A binder for this site on the bacterial protein HicA had to satisfy several kinds of chemistry at once: backbone groups along a β-strand, the mixed polar and aromatic face of a helix, and flanking lysine and arginine side chains. Covering such groups displaces water, a cost that well-placed partners must repay.

Target sequence: MVKSDKKIGRLKSKPKDFTWGELKTVLSLFDFLEIKTGKTSGSRVKFYNEKLKVVICMHKPHNPPYLKDYQIKQVLDTLENNGLT

Starting minibinder, 77 residues: GDGDGGEEDAEAFYRYITQFEPFLSRRAMRRLIRKVRSGKLSAKRVARLFDRAFDRSDPDTMPRDIARAAAELLALQ

Folding the sequences together gives this model.
């Protein structure tokens, strides 16, 4: 069983306390790495998988640093639609 | 084979826009895809408008701002 399957299982449970840090770890396991937009500081973040040429556009939540429900679905749909889960 | 590059490009575009499905109704998403597939709406224009909506949004407004961008695209002729 791949380690990423366990982390995806927790994300699929739609937890209210999945942190931005945990998300970055999960995405890095699927080779999505953070890139800066360069326009303004703040919450805007893009994750890019160079092999697949896929970008995920997200805002970093602040206080609390937990993913919103829509962000969880966005990530799960992106991974599934690109054959990663 | 012929068309492989074209099918891959279209597939890549559809993978890009499906990340926004949580922000749209199923009907709106299907209409957008249908308009792009039929050539009535350019894939590049859709991507540009969604990216601009993302750039101007924040964590609280992003779903609304993306949905508004989709509505504007669907209102075009």
């Amino acid at each position: 069983m791949v380690k990423s399957d366990k982390k995806i299982g927790r994300l699929k449970s739609k937890p209210k306390d999945f942190t931005w840090g945990e998300l970055k770890t999960v995405l890095s396991l699927f080779d999505f790495l953070e890139i800066k937009t360069g326009k303004t500081s703040g919450s805007r973040v893009k994750f890019y998988n160079e092999k697949l040429k896929v970008v995920i556009c997200m805002h970093k939540p602040h206080n609390p640093p937990y993913l919103k429900d829509y962000q969880i679905k966005q990530v799960l749909d992106t991974l599934e639609n690109n054959g990663l889960t | 084979g012929d068309g492989d590059g074209g099918e891959e490009d279209a597939e890549a575009f559809y993978r890009y826009i499906t990340q926004f499905e949580p922000f749209l109704s199923r009907r709106a998403m299907r209409r957008l895809i249908r308009k792009v597939r039929s050539g009535k709406l350019s894939a590049k224009r859709v991507a540009r408008l969604f990216d601009r909506a993302f750039d101007r949004s924040d964590p609280d407004t992003m779903p609304r701002d993306i949905a508004r961008a989709a509505a504007e695209l669907l209102a075009l002729q």

All structures and binding outcomes described here were computed, not measured. The starting design met the target through its first, third and fourth helices and the loop joining the latter two. Each mutant was compared with the parent sequence, meaning the best design up to that point, and its mutations were carried forward only if it ranked higher.

## Mutant 1: F54M+D55S

In the binder's third helix, Phe54 lay against target Arg44, Lys46, Cys57, Met58 and His59, while Asp55 formed salt bridges with target Lys39 and Arg44. The mutant ranked far lower than the starting design. Met54 kept a backbone hydrogen bond to His59 but packed only against Cys57, and Ser55 formed neither salt bridge. Reduced packing and lost charge pairing probably both contributed.

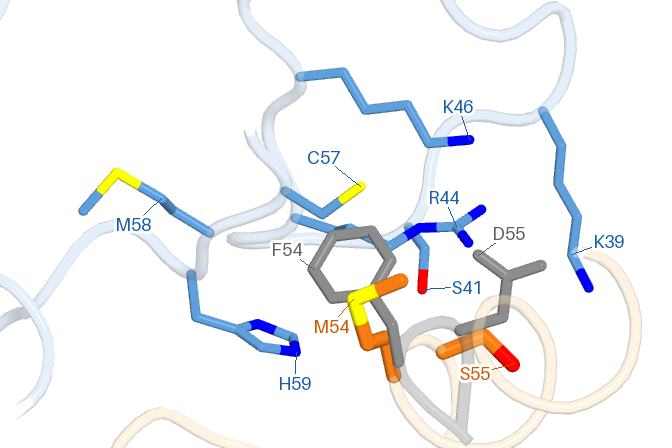
F54M+D55S, with old side chains in gray, new ones in orange, and target residues including Lys39, Arg44 and Cys57 in blue. These views use one predicted model apiece and draw its polar contacts as dashes; the description keeps to bonds found in a majority of the models.

## Mutant 2: P59W+P63V

The binder's loop residue Pro59 touched target His59 and Lys68 and made a backbone hydrogen bond to target Tyr70, on which Pro63 of the fourth helix rested. The predicted effect was strongly negative. No reliable binding arrangement emerged, perhaps because of tryptophan's bulk or the loss of proline's backbone restraint.

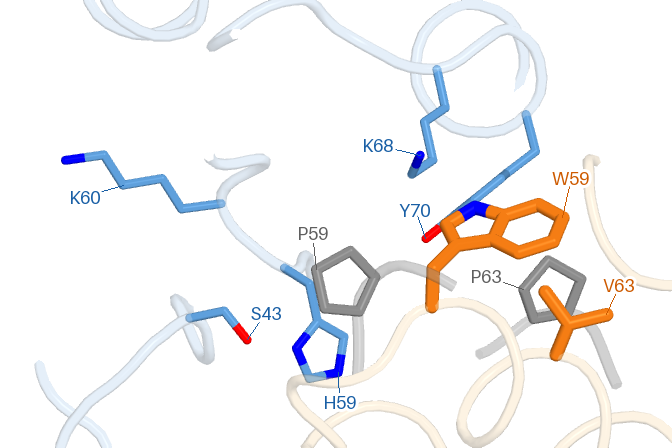
P59W+P63V overlaid on the parent pose, near target His59, Lys68 and Tyr70.

## Mutant 3: K35A+F54W

Lys35, in the binder's second helix, had no consistent target contact, whereas Phe54 covered the target strands around Lys46 and Cys57. This mutant scored above the starting design and became the parent sequence. Trp54 reached target Thr37 and Val45 and hydrogen-bonded to the Met58 backbone, and binder Phe23 gained contact with target Gln74. With Ala35 still unengaged, the larger, hydrogen-bonding ring was the likelier cause, although it was not tested alone.

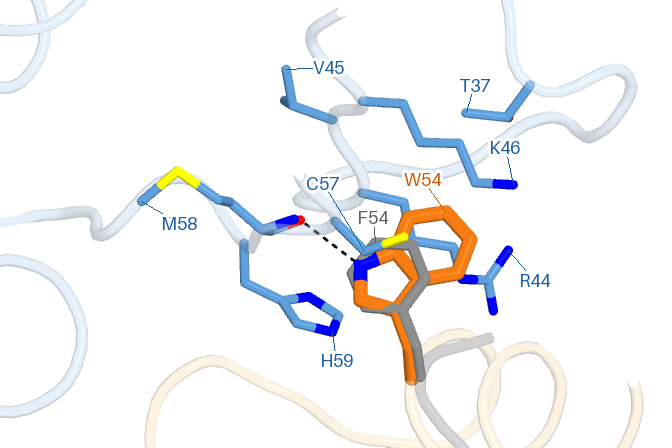
F54W among target Thr37, Val45, Lys46, Cys57 and Met58.

## Mutant 4: W54N+P59D

Binder Trp54 spanned the target strands, and binder Pro59 sat against target His59 and Lys68. Replacing both ranked far lower. Asp59 formed a salt bridge with Lys68 and a hydrogen bond with target His62, but Asn54 retained only its backbone bond to His59. The added polar contacts apparently could not make up for the missing aromatic surface.

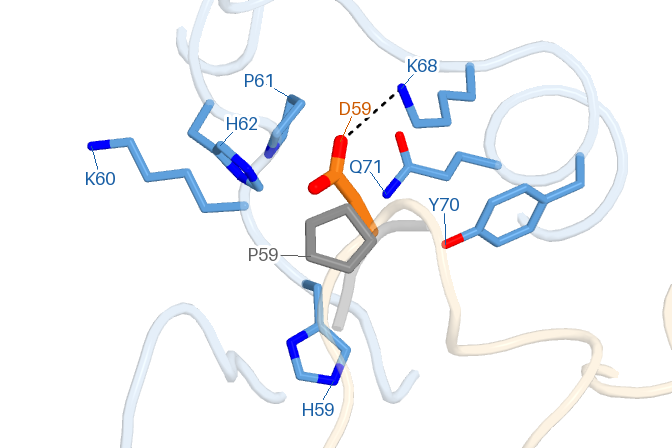
P59D near target Pro61, His62, Lys68 and Tyr70.

## Mutant 5: F23D+D55R

Phe23, in the binder's first helix, leaned on target Tyr70 and Gln74, and Asp55 paired with target Lys39 and Arg44. The mutant scored far below the parent sequence and could not be placed with confidence. Arg55 plausibly repelled the basic patch, while Asp23 put a charge where a ring had packed.

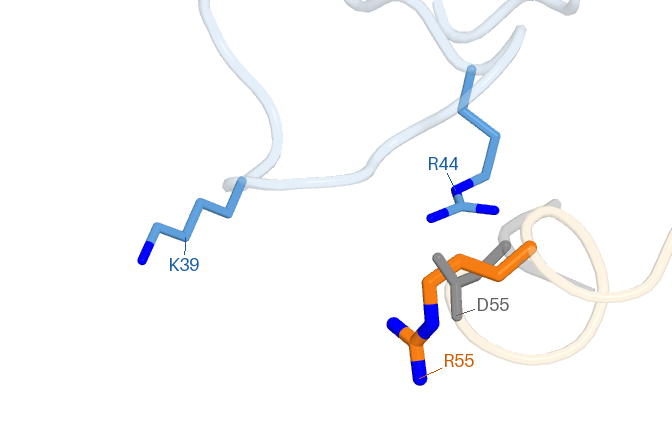
D55R beside target Lys39 and Arg44.

## Mutant 6: E8Q+S57Q

Glu8, in the binder's first helix, made no lasting contact, while Ser57 in its loop hydrogen-bonded to target His59 through both backbone and side chain. Binding was predicted to be much weaker, and the geometry was uncertain. Gln57 was the likelier liability, as its longer side chain might not reproduce serine's short-range bond.

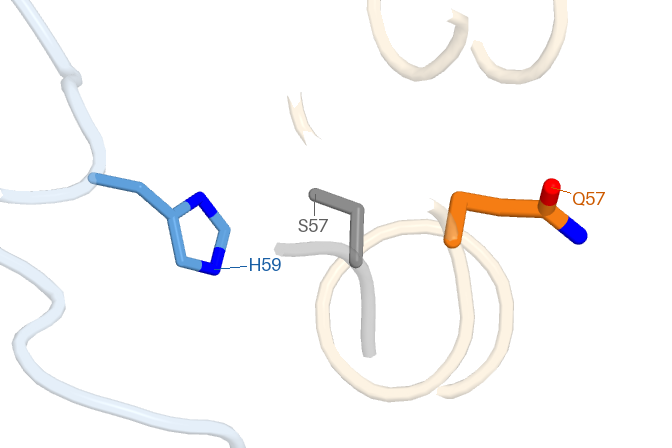
S57Q beside target His59.

## Mutant 7: P22H+F23H

These neighbors in the binder's first helix faced the target helix, Pro22 at Lys73 and Phe23 at Tyr70 and Gln74. The predicted effect was large and negative. His22 added a hydrogen bond to target Asp77, and His23 kept Tyr70 but lost Gln74. A smaller, more polar ring may have packed less well, though these modest contact changes did not explain so large a drop.

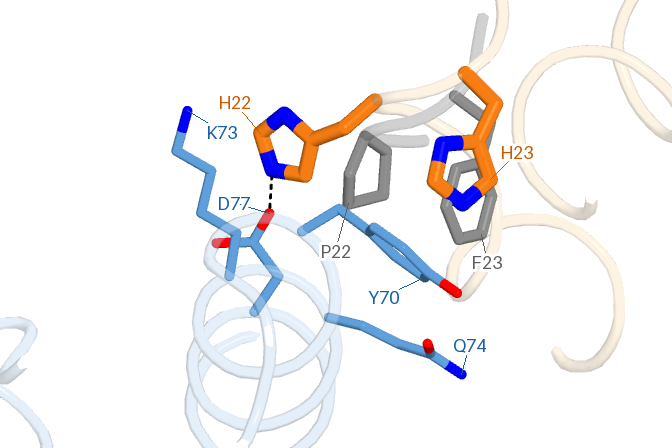
P22H+F23H facing target Tyr70, Lys73, Gln74 and Asp77.

## Mutant 8: F23G+S57D

Binder Phe23 covered target Tyr70 and Gln74, and binder Ser57 bonded to target His59. The mutant ranked far lower, with no dependable model of the complex. Glycine removed the ring and may have loosened the helix, while aspartate lacked serine's hydroxyl donor.

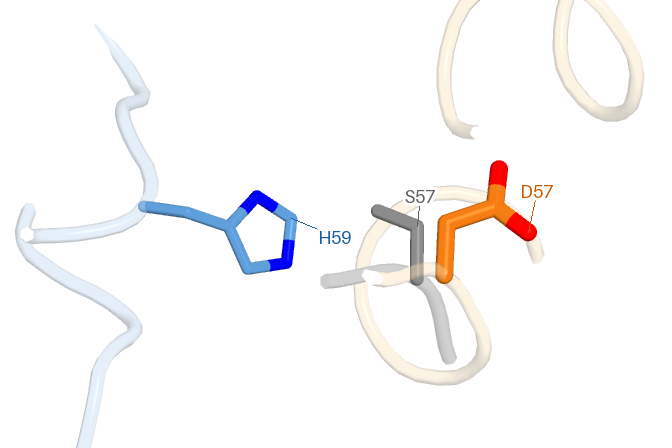
S57D next to target His59.

## Mutant 9: Q19I+M62D

Gln19, in the binder's first helix, hydrogen-bonded to target Gln74 and the backbone of Val55 and Cys57. Met62, in its fourth helix, lay against target His59 and Tyr70. The pair scored far below the parent sequence and left the binder's placement unresolved. Isoleucine could not supply the amide's bonds, and burying Asp62 was probably costly.

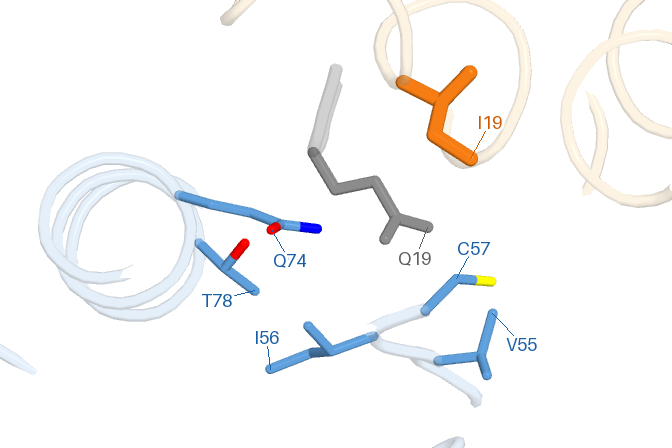
Q19I overlaid on the parent pose, near target Val55, Cys57 and Gln74.

## Mutant 10: W54R+D58Y

Binder Trp54 packed broadly across the target strands, whereas Asp58 in the binder's loop only grazed target His59 and Tyr70. The mutant was predicted to bind much more weakly. Its contacts could not be assigned reliably, but exchanging a large ring for a positive charge beside target Arg44 and Lys46 was a plausible cause.

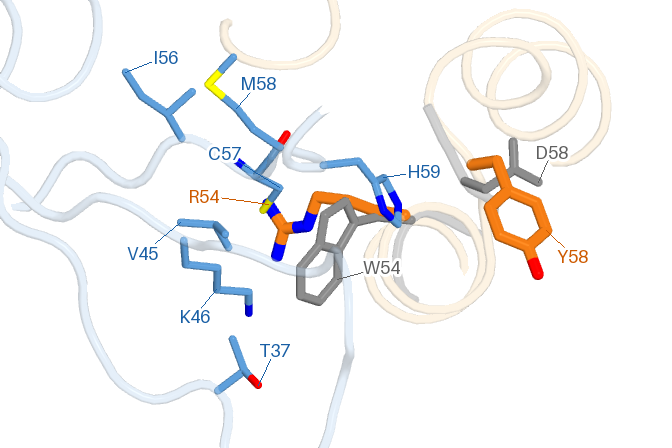
W54R+D58Y overlaid on the parent pose, near target Lys46, Cys57 and His59.

## Mutant 11: F23Y+P63L

Binder Phe23 and Pro63 both contacted target Tyr70, with Phe23 also reaching Gln74. The predicted effect was strongly negative, and no convincing complex formed in the model. The space around Tyr70 may have been too tight for an added hydroxyl or a longer side chain.

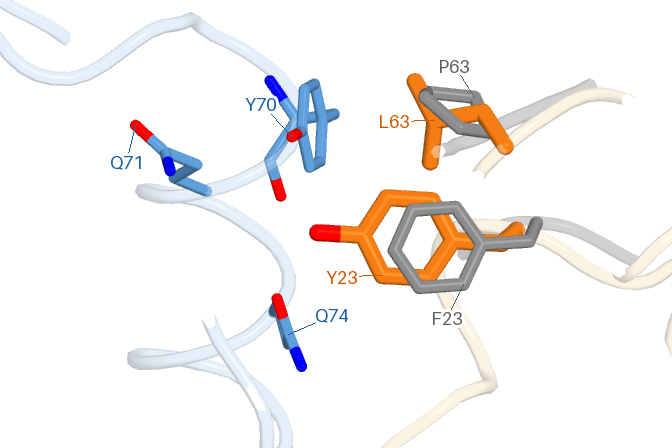
F23Y+P63L overlaid on the parent pose, near target Tyr70, Gln71 and Gln74.

## Mutant 12: Q19F+D55E

Binder Gln19 linked the target's strand backbone to Gln74, and binder Asp55 paired with target Lys39 and Arg44. This combination ranked far lower. Phe19 packed against target Ile56, Cys57 and Gln74 but made no strand hydrogen bonds. Glu55 lost both salt bridges despite its unchanged charge, and binder Trp54 lost its bond to target Met58. Precise polar geometry seemed to matter more than added packing.

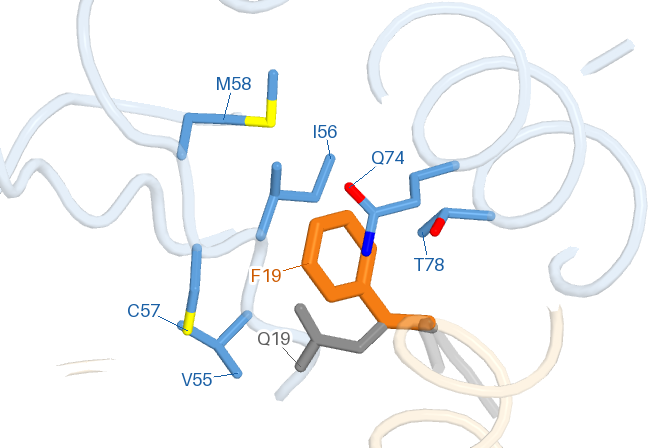
Q19F among target Val55, Ile56, Cys57 and Gln74.

## Mutant 13: Q19L+D58S

Binder Gln19 bonded to target Val55, Cys57 and Gln74, while binder Asp58 lay at the fringe of the interface. The mutant scored far below the parent sequence. Leu19 merely touched Val55, binder Tyr16 lost its contact with that residue, and Ser58 stayed peripheral. Loss of the amide's hydrogen bonds was again the likely reason.

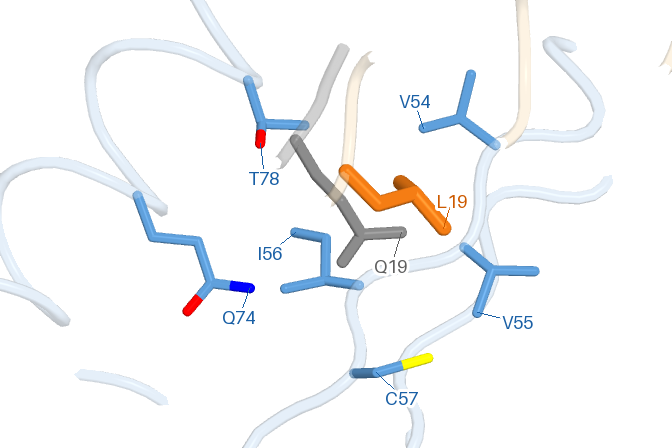
Q19L near target Val55, Cys57 and Gln74.

## Mutant 14: S57N+P63I

Binder Ser57 hydrogen-bonded to target His59, and binder Pro63 rested on target Tyr70. Predicted binding was much weaker, with no well-defined orientation. Either larger side chain might have disturbed the close fit where the binder's loop entered its fourth helix.

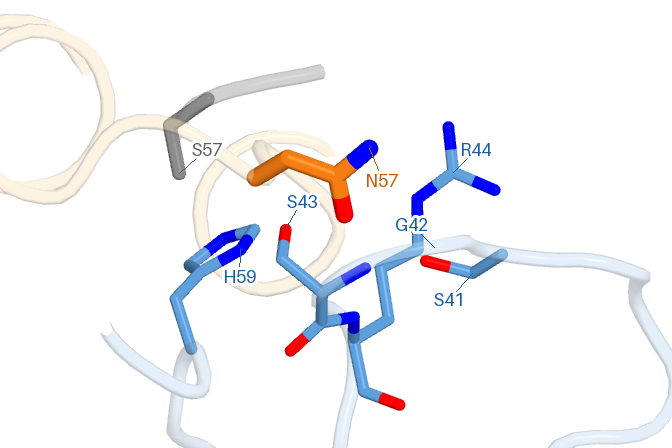
S57N overlaid on the parent pose, near target Ser43, Arg44 and His59.

## Mutant 15: E21R+W54Y

Glu21, in the binder's first helix, only brushed target Asn81, and Trp54 covered the target strands and bonded to the Met58 backbone. The mutant ranked higher and became the parent sequence, retaining K35A. Arg21 formed a salt bridge with target Asp77 and a hydrogen bond with Asn81. Tyr54 preserved broad packing and bonded to the backbone of both target Val45 and Met58. The new charge pair, the tyrosine hydroxyl or both could have produced the gain.

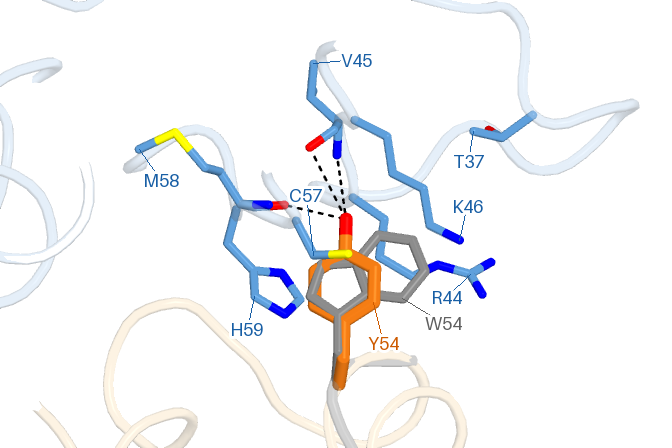
W54Y among target Arg44, Val45, Lys46 and Met58.

## Mutant 16: P59D+M62Y

In this parent sequence, binder Pro59 touched target Ser43, His59, Pro61 and Lys68, and binder Met62 lay against target His59 and Tyr70. The predicted effect was positive, and both mutations were kept. Asp59 formed a salt bridge with Lys68 while preserving the backbone bond to Tyr70. Tyr62 retained methionine's partners, packed against target Cys57 and hydrogen-bonded to its backbone. Either mutation could have helped. That Asp59 was tolerated here suggested that W54N had been the main liability in mutant 4.

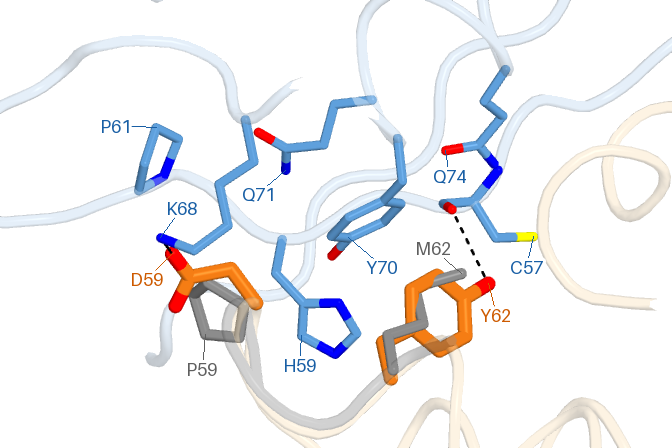
P59D+M62Y near target Cys57, His59, Lys68 and Tyr70.

## The resulting design

Mutant 16 was the best overall. It carried E21R+K35A+F54Y+P59D+M62Y and ranked far higher than the starting design, with a confidently predicted interface.

Final sequence: GDGDGGEEDAEAFYRYITQFRPFLSRRAMRRLIRAVRSGKLSAKRVARLFDRAYDRSDDDTYPRDIARAAAELLALQ

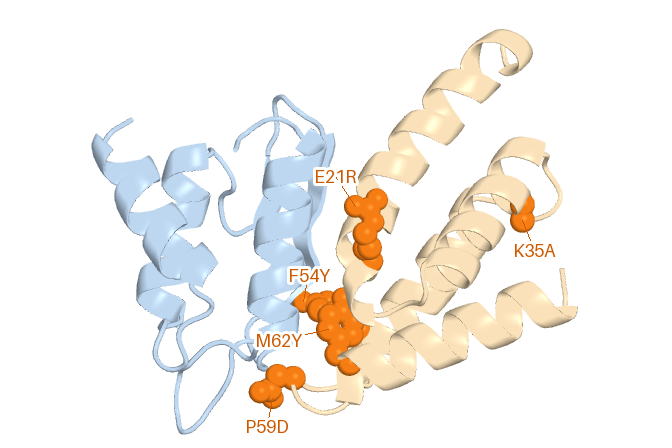
The final complex, with the target in pale blue, the binder in pale orange, and side chains that differ from the start as orange spheres.

Because mutations came in pairs, preferences at single positions remained inferences. The predictions favored side chains that hydrogen-bonded to the target's strand backbone: glutamine at binder position 19, an aromatic ring with a donor at 54 (tyrosine or tryptophan), and tyrosine at 62. They also favored keeping the binder's small Ser57 against target His59, and its Phe23 and Pro63 around target Tyr70.

Around this core, the favored charges complemented the target's. Binder Asp51 paired with target Lys46, Asp55 with Arg44, and Asp59 and Asp60 with Lys68. The value of binder Arg21 was less certain, since its salt bridge was not among the final contacts.

The predictions disfavored mutants with hydrophobic residues at binder position 19, non-aromatic residues at 54, larger residues at 57 or 63, aspartate at 62, or replacements for Phe23 or Asp55, even ones as conservative as tyrosine and glutamate.